Recognition of a DUF2922 protein by an antibody Fv

The target is a DUF2922 domain-containing protein, of which the sequence here may represent a single domain.

Target sequence: MASEKFIVLQFKKNRGQIVPGEMRQASNAVSAEKIAAAMAPRVIGVAAYSVMVDEETGDMASPRLISQHGETTDIAA

Starting Fv: VH: QVQLQESGAGLVKPSETLSLTCGVAGGYIFFRSWSWIRQPPGKGLEWIGEIKPFGKTNYNPSLKSRVTISVDTSKSQFSLKLSSVTAADTAVYYCARLTRLSGRGLAFAYWGQGTLVTVSS VL: DIQMTQSPSILSASVGDRVTITCRASQSISNKLAWYQQKPGKAPTLVIYDASSLESGVPSRFSGTESGTEFTLTISSLQPDDFATYYCQQGSSLPLTFGQGTKLEIK

This is the structural model for those sequences.
């Protein structure tokens, strides 16, 4: 069974590539958007997503972009 | 293609802490659950524990008080610390990833090559 | 904890034989059973998941079945590459647990 979660993902430059960095949880979409906006001036990139979390495995799937700022990369897996 | 590689000291003194790192290439670490599994020489496999997205952990009750699993998403690594080791903790240690999303039993399709850790005085 | 009991511990067989390895769970695990093959000095490789589903790239001579809490791995015509140790593993509940292994040796 899957459940919806909200995350904020920072991006950083590593060896010339934009890669994911720190991840935070948010309580809802609005909170995720606000957190991402607040972080944007201090980071190379940041984005807020909703994701589906598989309750049995804990794996996350189906990311849906809520907002993005700066330089980011696709996180689909 | 996901690739897993264990690293760390191969010799640990009794009563000290075993520390291993698994590097993950070919995928984004924060979307998956990651496990440590060990195999004493000539013996079977034992699941040590896992770390899930958002940092939630589950540990084998037989080891729970001594185990810490953590993830560093910026380095694409996850780690194992096992405290207060004895000779019984000598084993090949594997990092591993679950095979499938949603609705399936927990099975491991992706394994590192394994690293032997010997606990010896 | 769910205990997984494999039998036999050692199985001697010849190329071309049909072999069967058995694994029994101490309680219901539905179809949440995996089989692994392991060769000396190597990591295990997944053969069967969900009791009967063949992992990608695994030869069709491998098959798995279940009846209640008893699970079987069958190799219909043994090949030289199949001599290895086989483990079952339940994936129904934590802690995940493995059988003690069956070593498949050349006769």
């Amino acid at each position: 069974m899957a459940s919806e979660k909200f995350i904020v993902l920072q991006f950083k430059k590593n060896r010339g590539q934009i890669v994911p960095g720190e991840m935070r949880q948010a309580s809802n979409a609005v909170s995720a958007e606000k957190i991402a906006a607040a972080m944007a001036p201090r980071v190379i990139g940041v984005a807020a997503y909703s994701v589906m979390v598989d309750e049995e495995t804990g794996d996350m799937a189906s990311p849906r972009l809520i907002s993005q700022h700066g330089e980011t990369t696709d996180i689909a897996a | 293609q996901v690739q897993l590689q264990e690293s760390g000291a191969g010799l640990v003194k009794p009563s000290e802490t075993l520390s291993l790192t698994c590097g993950v290439a070919g995928g984004y670490i924060f979307f998956r659950s990651w496990s440590w599994i060990r195999q004493p020489p000539g013996k079977g496999l034992e699941w040590i524990g896992e770390i899930k997205p958002f940092g939630k952990t589950n540990y084998n009750p037989s080891l729970k008080s001594r185990v810490t699993i953590s993830v560093d998403t910026s380095k694409s690594q996850f780690s194992l610390k096992l405290s207060s080791v004895t000779a019984a903790d000598t084993a090949v240690y594997y990092c591993a990833r679950l095979t499938r999303l949603s609705g399936r039993g927990l099975a491991f399709a992706y394994w590192g090559q394994g690293t032997l850790v010997t606990v010896s005085s | 904890d769910i205990q997984m009991t494999q039998s036999p511990s050692i199985l001697s067989a010849s190329v071309g034989d049909r072999v069967t390895i058995t694994c029994r769970a101490s309680q219901s695990i539905s179809n949440k059973l995996a089989w692994y093959q392991q060769k000396p000095g190597k990591a295990p490789t997944l053969v069967i998941y969900d009791a009967s589903s063949l992992e990608s790239g695994v030869p069709s001579r491998f098959s798995g079945t279940e009846s209640g809490t008893e699970f079987t791995l069958t190799i219909s015509s043994l090949q030289p590459d199949d001599f290895a140790t086989y483990y079952c593993q339940q994936g129904s509940s934590l802690p995940l647990t493995f059988g003690q292994g069956t070593k498949l040796e050349i006769k």

The site lies mostly on strands, which supply L9, P20, G21, M23 to Q25, D54 and G58 to M60, while loops add E56, T57 and I75. All structures and binding effects described here, however plausible, are predictions and not measurements.

Binder residues carry the prefix VH or VL and are numbered sequentially along each chain; residues without a prefix belong to the target. Each mutant is made from the template, the best design so far.

1. VH G103Y places an aromatic ring in CDR-H3 of the starting Fv, which has no reliable modelled pose from which to read contacts. Grafting it onto the template leaves the predicted grip on the target about unchanged. The pose remains uncertain, and the mutation is not kept.

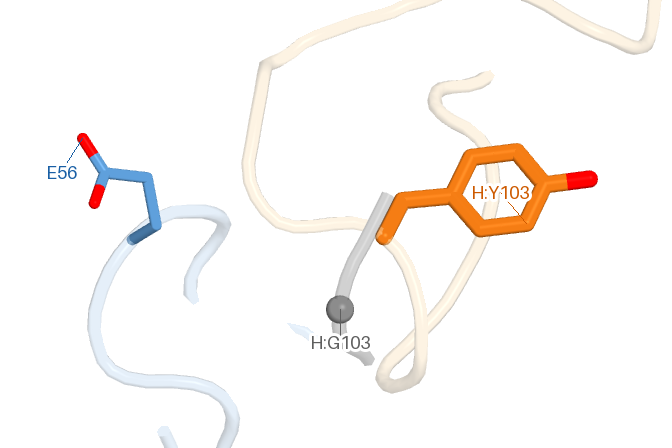
VH G103Y is shown with target E56, with the old residue in gray, the new one in orange and the target in blue. These views use one predicted model apiece and draw its polar contacts as dashes; some don't hold up in repeat predictions, and the text doesn't count them.

2. VH F30Q exchanges a CDR-H1 ring, whose contacts are likewise undefined, for an amide. Introducing it raises predicted affinity greatly. The Fv now takes a defined pose, with VH Q30 hydrogen-bonded to the backbone of P20 and G21. The amide probably satisfies exposed main-chain groups, as a phenyl ring cannot. This mutant becomes the template.

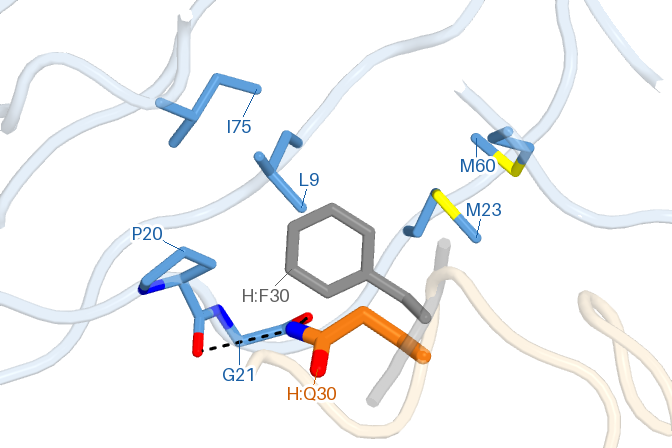
VH F30Q is shown with target P20, G21 and M23.

3. VH F31R replaces a CDR-H1 residue that nestles among L9, M23, M60 and I75 and shares a main-chain hydrogen bond with M60. Computed binding strength seems far lower than for the template. The main-chain bond survives, and the arginine bonds to the backbone of M60 and I75. VH R32 trades its bond to M60 for a salt bridge with D59, and VH Q30 lets go of P20. Polar contacts apparently cannot repay the loss of hydrophobic packing.

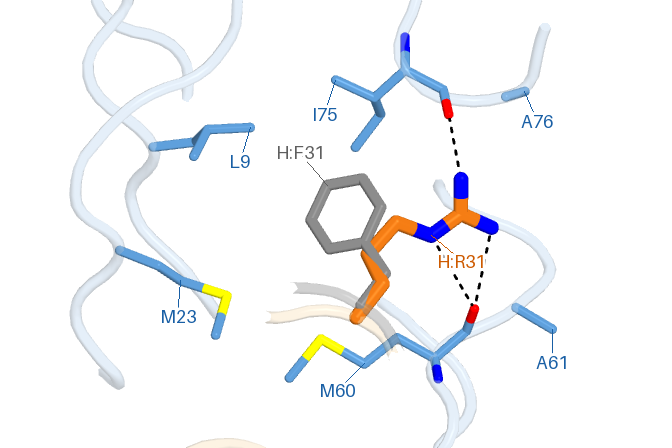
VH F31R is shown with target L9, M23, M60 and I75.

4. VH F54Q and VH R100Y replace a CDR-H2 ring lying against M23, R24, Q25 and M60 and a CDR-H3 arginine salt-bridged to D54 and E56. Carrying both, the Fv is predicted to be a much weaker binder than the template. It has no dependable pose. Loss of the ring, the charge or both may be responsible.

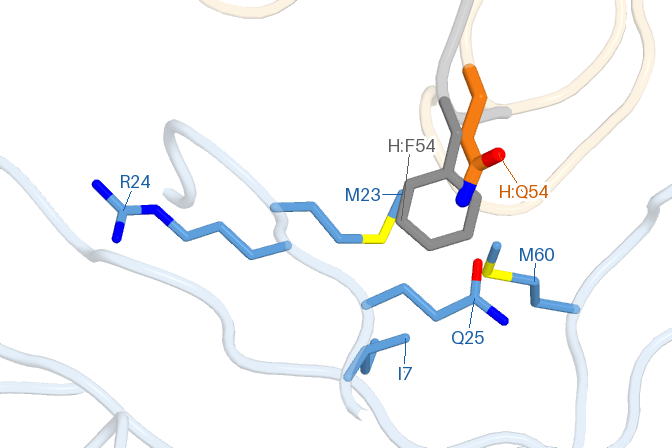
VH F54Q is shown with target M23, R24, Q25 and M60.

5. VH F54Y adds a hydroxyl to the ring that covers M23, R24, Q25 and M60. Incorporating it is expected to reduce affinity sharply. Tyrosine keeps the same neighbours, so the local contacts do not explain the drop. Among several shifts elsewhere, VH R100 loses its salt bridge with D54, which suggests that accommodating the hydroxyl disturbs the wider fit.

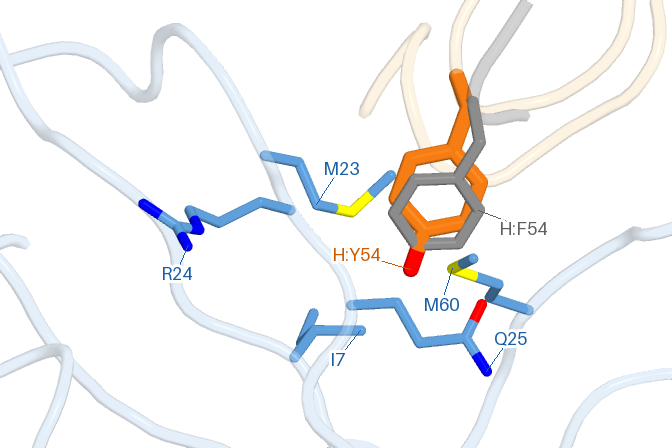
VH F54Y is shown with target I7, M23, R24, Q25 and M60.

6. VH Y28R and VH R32G alter CDR-H1, where the tyrosine rests on P20 and the arginine lies against D59 and bonds to the M60 backbone. The modelled interaction loses strength against the template. VH R28 reaches the backbone of I75 and A77, while VH G32 only grazes D59, and VH Q30 loses its bonds to P20 and G21. The new contacts seem a poor exchange, though neither mutation can be blamed alone.

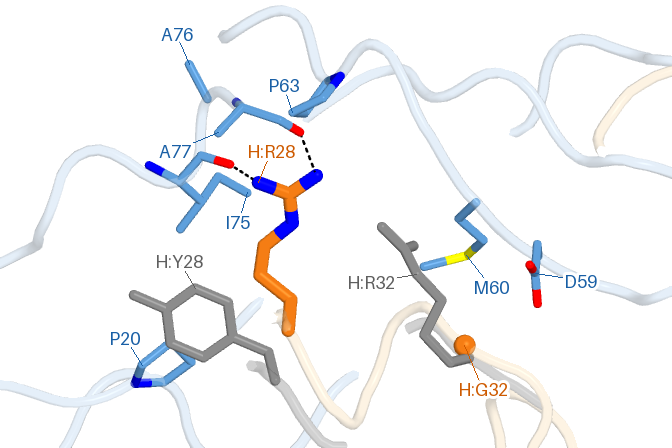
VH Y28R and VH R32G are shown with target P20, D59, M60, I75 and A77.

7. VH Q30Y puts a ring in place of the amide bonded to the P20 and G21 backbone. Grafting it onto the template greatly loosens the predicted grip. As with phenylalanine here, no reliable pose emerges. An aromatic side chain, even one with a hydroxyl, appears ill suited to this stretch of backbone.

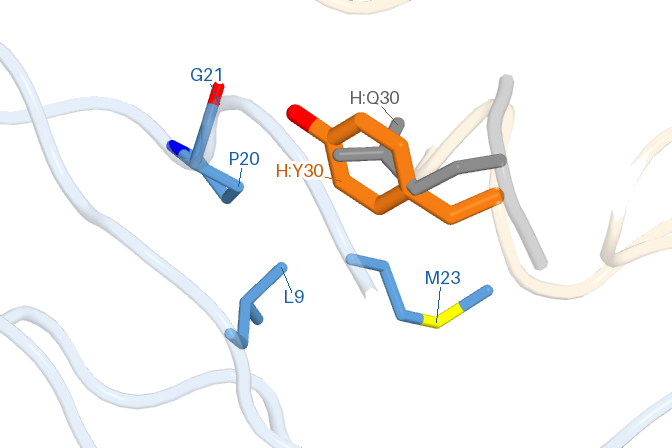
VH Q30Y is shown with target L9, P20, G21 and M23.

8. VH F31W enlarges the ring held among L9, M23, M60 and I75, while VH P53D replaces a CDR-H2 proline resting on G58 and M60. Introducing the pair lowers computed affinity steeply, and the Fv can no longer be placed with confidence. The indole may be too bulky, or the carboxylate unwelcome near an acidic segment; this mutant cannot distinguish the two.

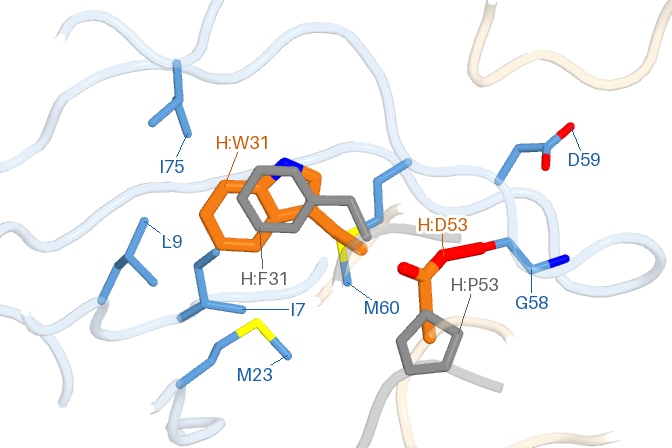
VH F31W and VH P53D are shown with target L9, M23, G58, M60 and I75.

9. VH F31R removes the same ring, this time alongside VH T99H, at a CDR-H3 position that brushes T57 and D59. Predicted binding strength seems far lower than for the template, and the pose is unresolved. VH F31R is very damaging by itself, so little can be inferred about the histidine.

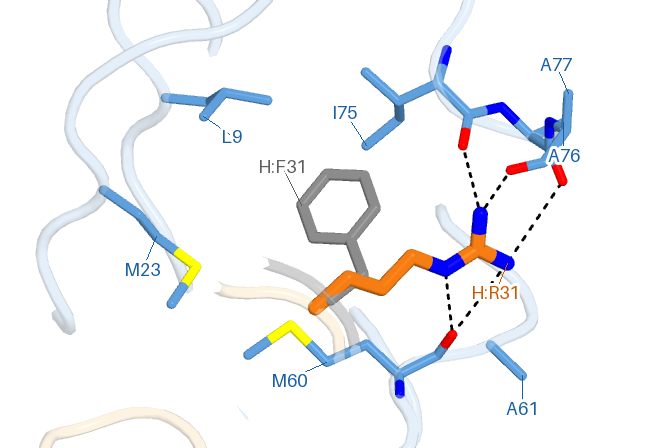
VH F31R is shown with target L9, M23, M60, A61 and I75.

10. VH Q30T shortens the side chain that bonds to P20 and G21 while keeping it polar. Carrying it, the Fv is expected to be a far weaker binder than the template. Threonine merely skims M23, and added packing by VH Y28 and VH F31 does not compensate. Taken with the aromatic variants, this suggests a need for both the reach and the amide of glutamine.

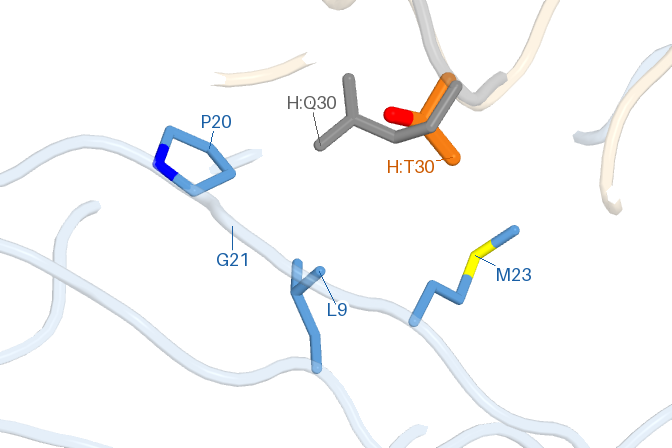
VH Q30T is shown with target P20, G21 and M23.

11. VH R32Y and VH P53I replace the arginine that meets D59 and the M60 backbone and the proline that sits on G58 and M60. Incorporating them is predicted to reduce affinity. Tyrosine still lies against D59 but lacks the hydrogen bond. Isoleucine adds contact with M23, while VH K52 slips off T57 and VH F54 off R24. Either the missing bond or a displaced CDR-H2 could account for the decline.

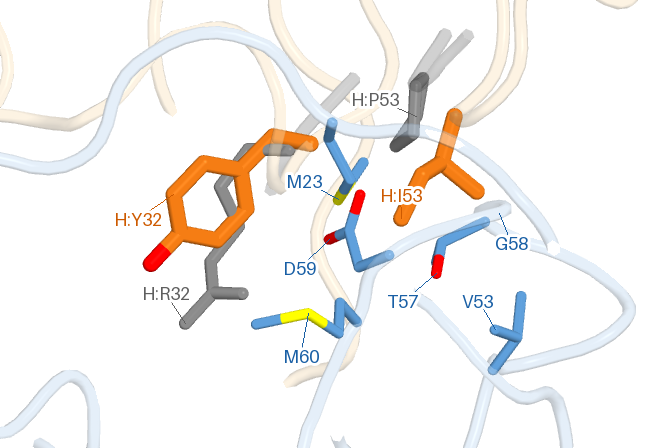
VH R32Y and VH P53I are shown with target M23, G58, D59 and M60.

12. VH R100F and VH R104A remove two CDR-H3 arginines, the first paired with D54 and E56, the second only just reaching M1 and E56. The computed interaction loses strength against the template. Neither new residue holds a lasting contact. The lost salt bridges are the likeliest cause, although the two mutations are not tested separately.

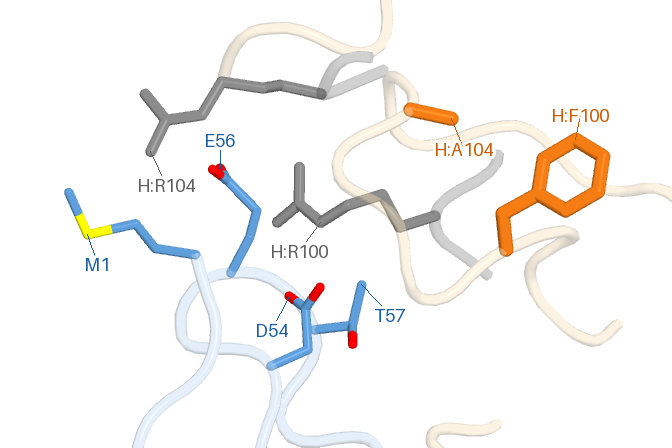
VH R100F and VH R104A are shown with target M1, D54, E56 and T57.

13. VH R32Y again replaces the arginine at D59 and M60, and VH T99E changes the threonine lightly touching T57 and D59. Grafting both onto the template loosens its modelled grip severely. No trustworthy pose remains. Removing a positive charge and adding a negative one beside D59 plausibly makes the electrostatics unfavorable.

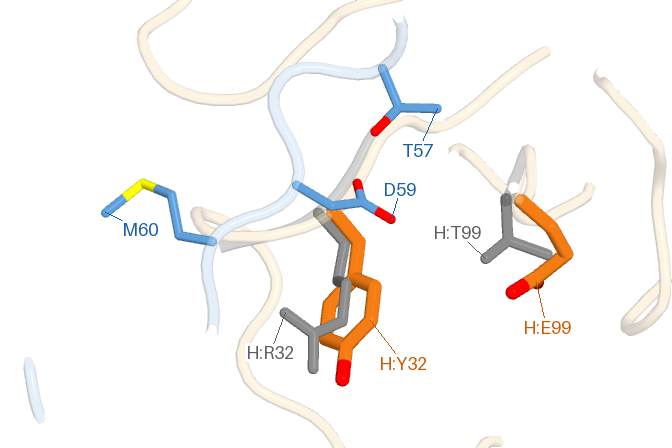
VH R32Y and VH T99E, laid onto the template's pose, are shown with target T57, D59 and M60.

14. VH T99N changes only that threonine at the fringe of T57 and D59. Introducing it lowers predicted affinity. Asparagine makes no persistent contact, and the adjacent VH R100 loses its salt bridge with D54. Threonine may therefore matter indirectly, by shaping the loop.

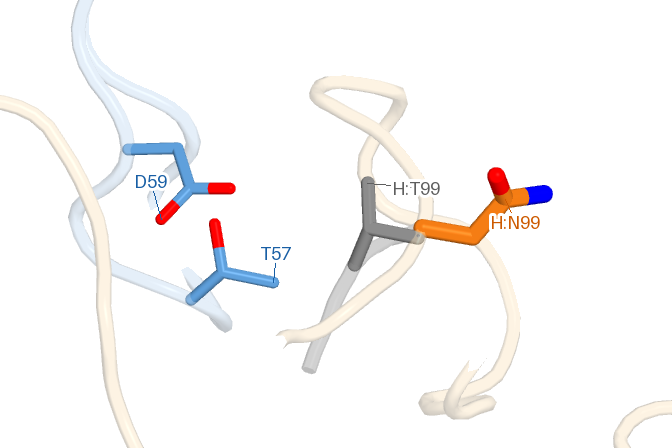
VH T99N is shown with target T57 and D59.

15. VH K52S shortens a CDR-H2 lysine that bonds to the E56 backbone and lies along T57. Computed binding strength seems far lower than for the template. The mutant has no settled pose. Serine is probably too short for either contact, and it withdraws a positive charge from an acidic neighbourhood.

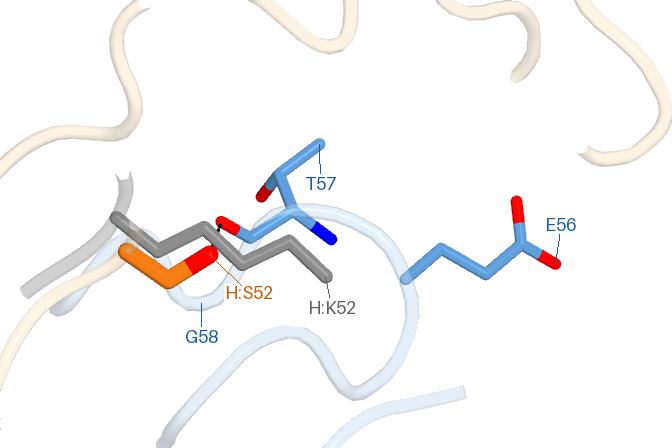
VH K52S is shown with target E56, T57 and G58.

16. VH F54Q, now alone, replaces the ring on M23, R24, Q25 and M60. Carrying it, the Fv is predicted to be a much weaker binder than the template. Glutamine retains only M23. VH Y28 gains contacts, but VH F31 parts from M23 and VH Q30 from P20. Since tyrosine also fares badly, this surface appears to prefer a wholly nonpolar ring.

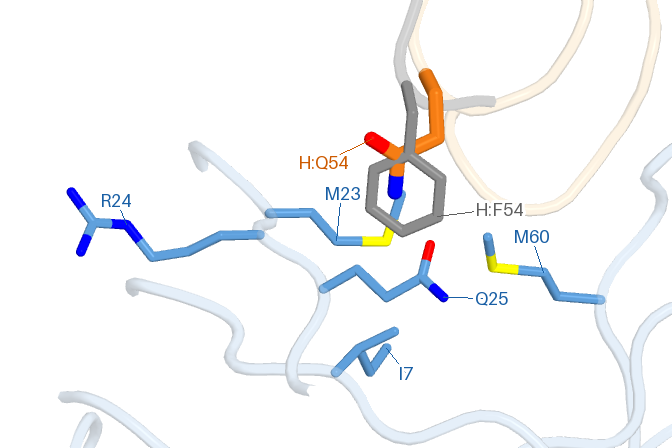
VH F54Q is shown with target I7, M23, R24, Q25 and M60.

17. VL K32R and VL L96Y change residues in CDR-L1 and CDR-L3, neither in steady contact with the target. Incorporating them is expected to boost affinity. VL R32 forms a salt bridge with E56 and VH R97 gains one with D59, while VL Y96 makes no lasting contact. Better charge pairing is the likely reason, but an indirect contribution from the tyrosine cannot be excluded. Both mutations are kept.

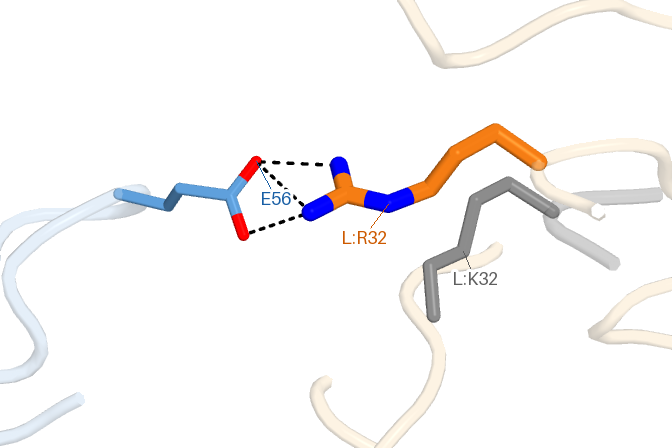
VL K32R is shown with target E56.

The best design overall is mutant 17, which carries VH F30Q, VL K32R and VL L96Y. Its interface is modelled with confidence, and it is predicted to bind far better than the starting Fv.

Its sequence: VH: QVQLQESGAGLVKPSETLSLTCGVAGGYIQFRSWSWIRQPPGKGLEWIGEIKPFGKTNYNPSLKSRVTISVDTSKSQFSLKLSSVTAADTAVYYCARLTRLSGRGLAFAYWGQGTLVTVSS VL: DIQMTQSPSILSASVGDRVTITCRASQSISNRLAWYQQKPGKAPTLVIYDASSLESGVPSRFSGTESGTEFTLTISSLQPDDFATYYCQQGSSLPYTFGQGTKLEIK

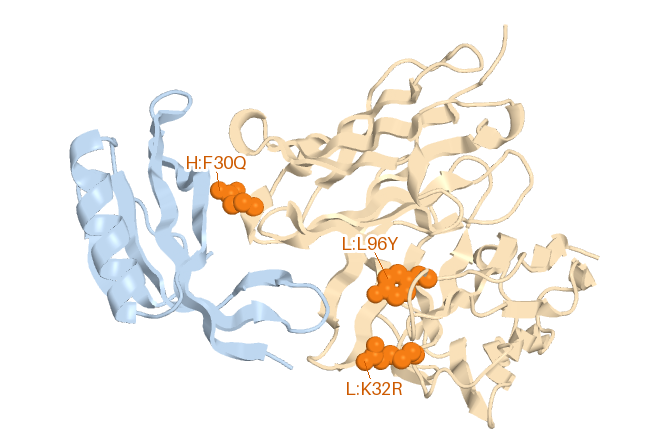
The whole complex is shown with the target in pale blue, the Fv in pale orange and the side chains that differ from the start as orange spheres.

The predictions favor a binder that combines nonpolar packing, backbone hydrogen bonds and positive charge. The packing comes from phenylalanines at VH 31 and VH 54, which share M23 and M60, supported by VH P53 and VH Y28. Backbone recognition calls for glutamine at VH 30, which in the best design bonds to G21 and lies against M23, and for long basic side chains at VH 52 and probably VH 32. The acidic run of D54, E56 and D59 is met by arginines at VH 97, VH 100 and VL 32, with VH S33 also bonding to D59.

The predictions disfavor an aromatic or short side chain at VH 30, arginine at VH 31, added polarity at VH 54, even a single hydroxyl, and serine at VH 52. They also favor keeping threonine at VH 99, slight as its contact is. Mutants that strip positive charge from the face meeting the acidic run all fare worse, although most of that evidence comes from paired mutations.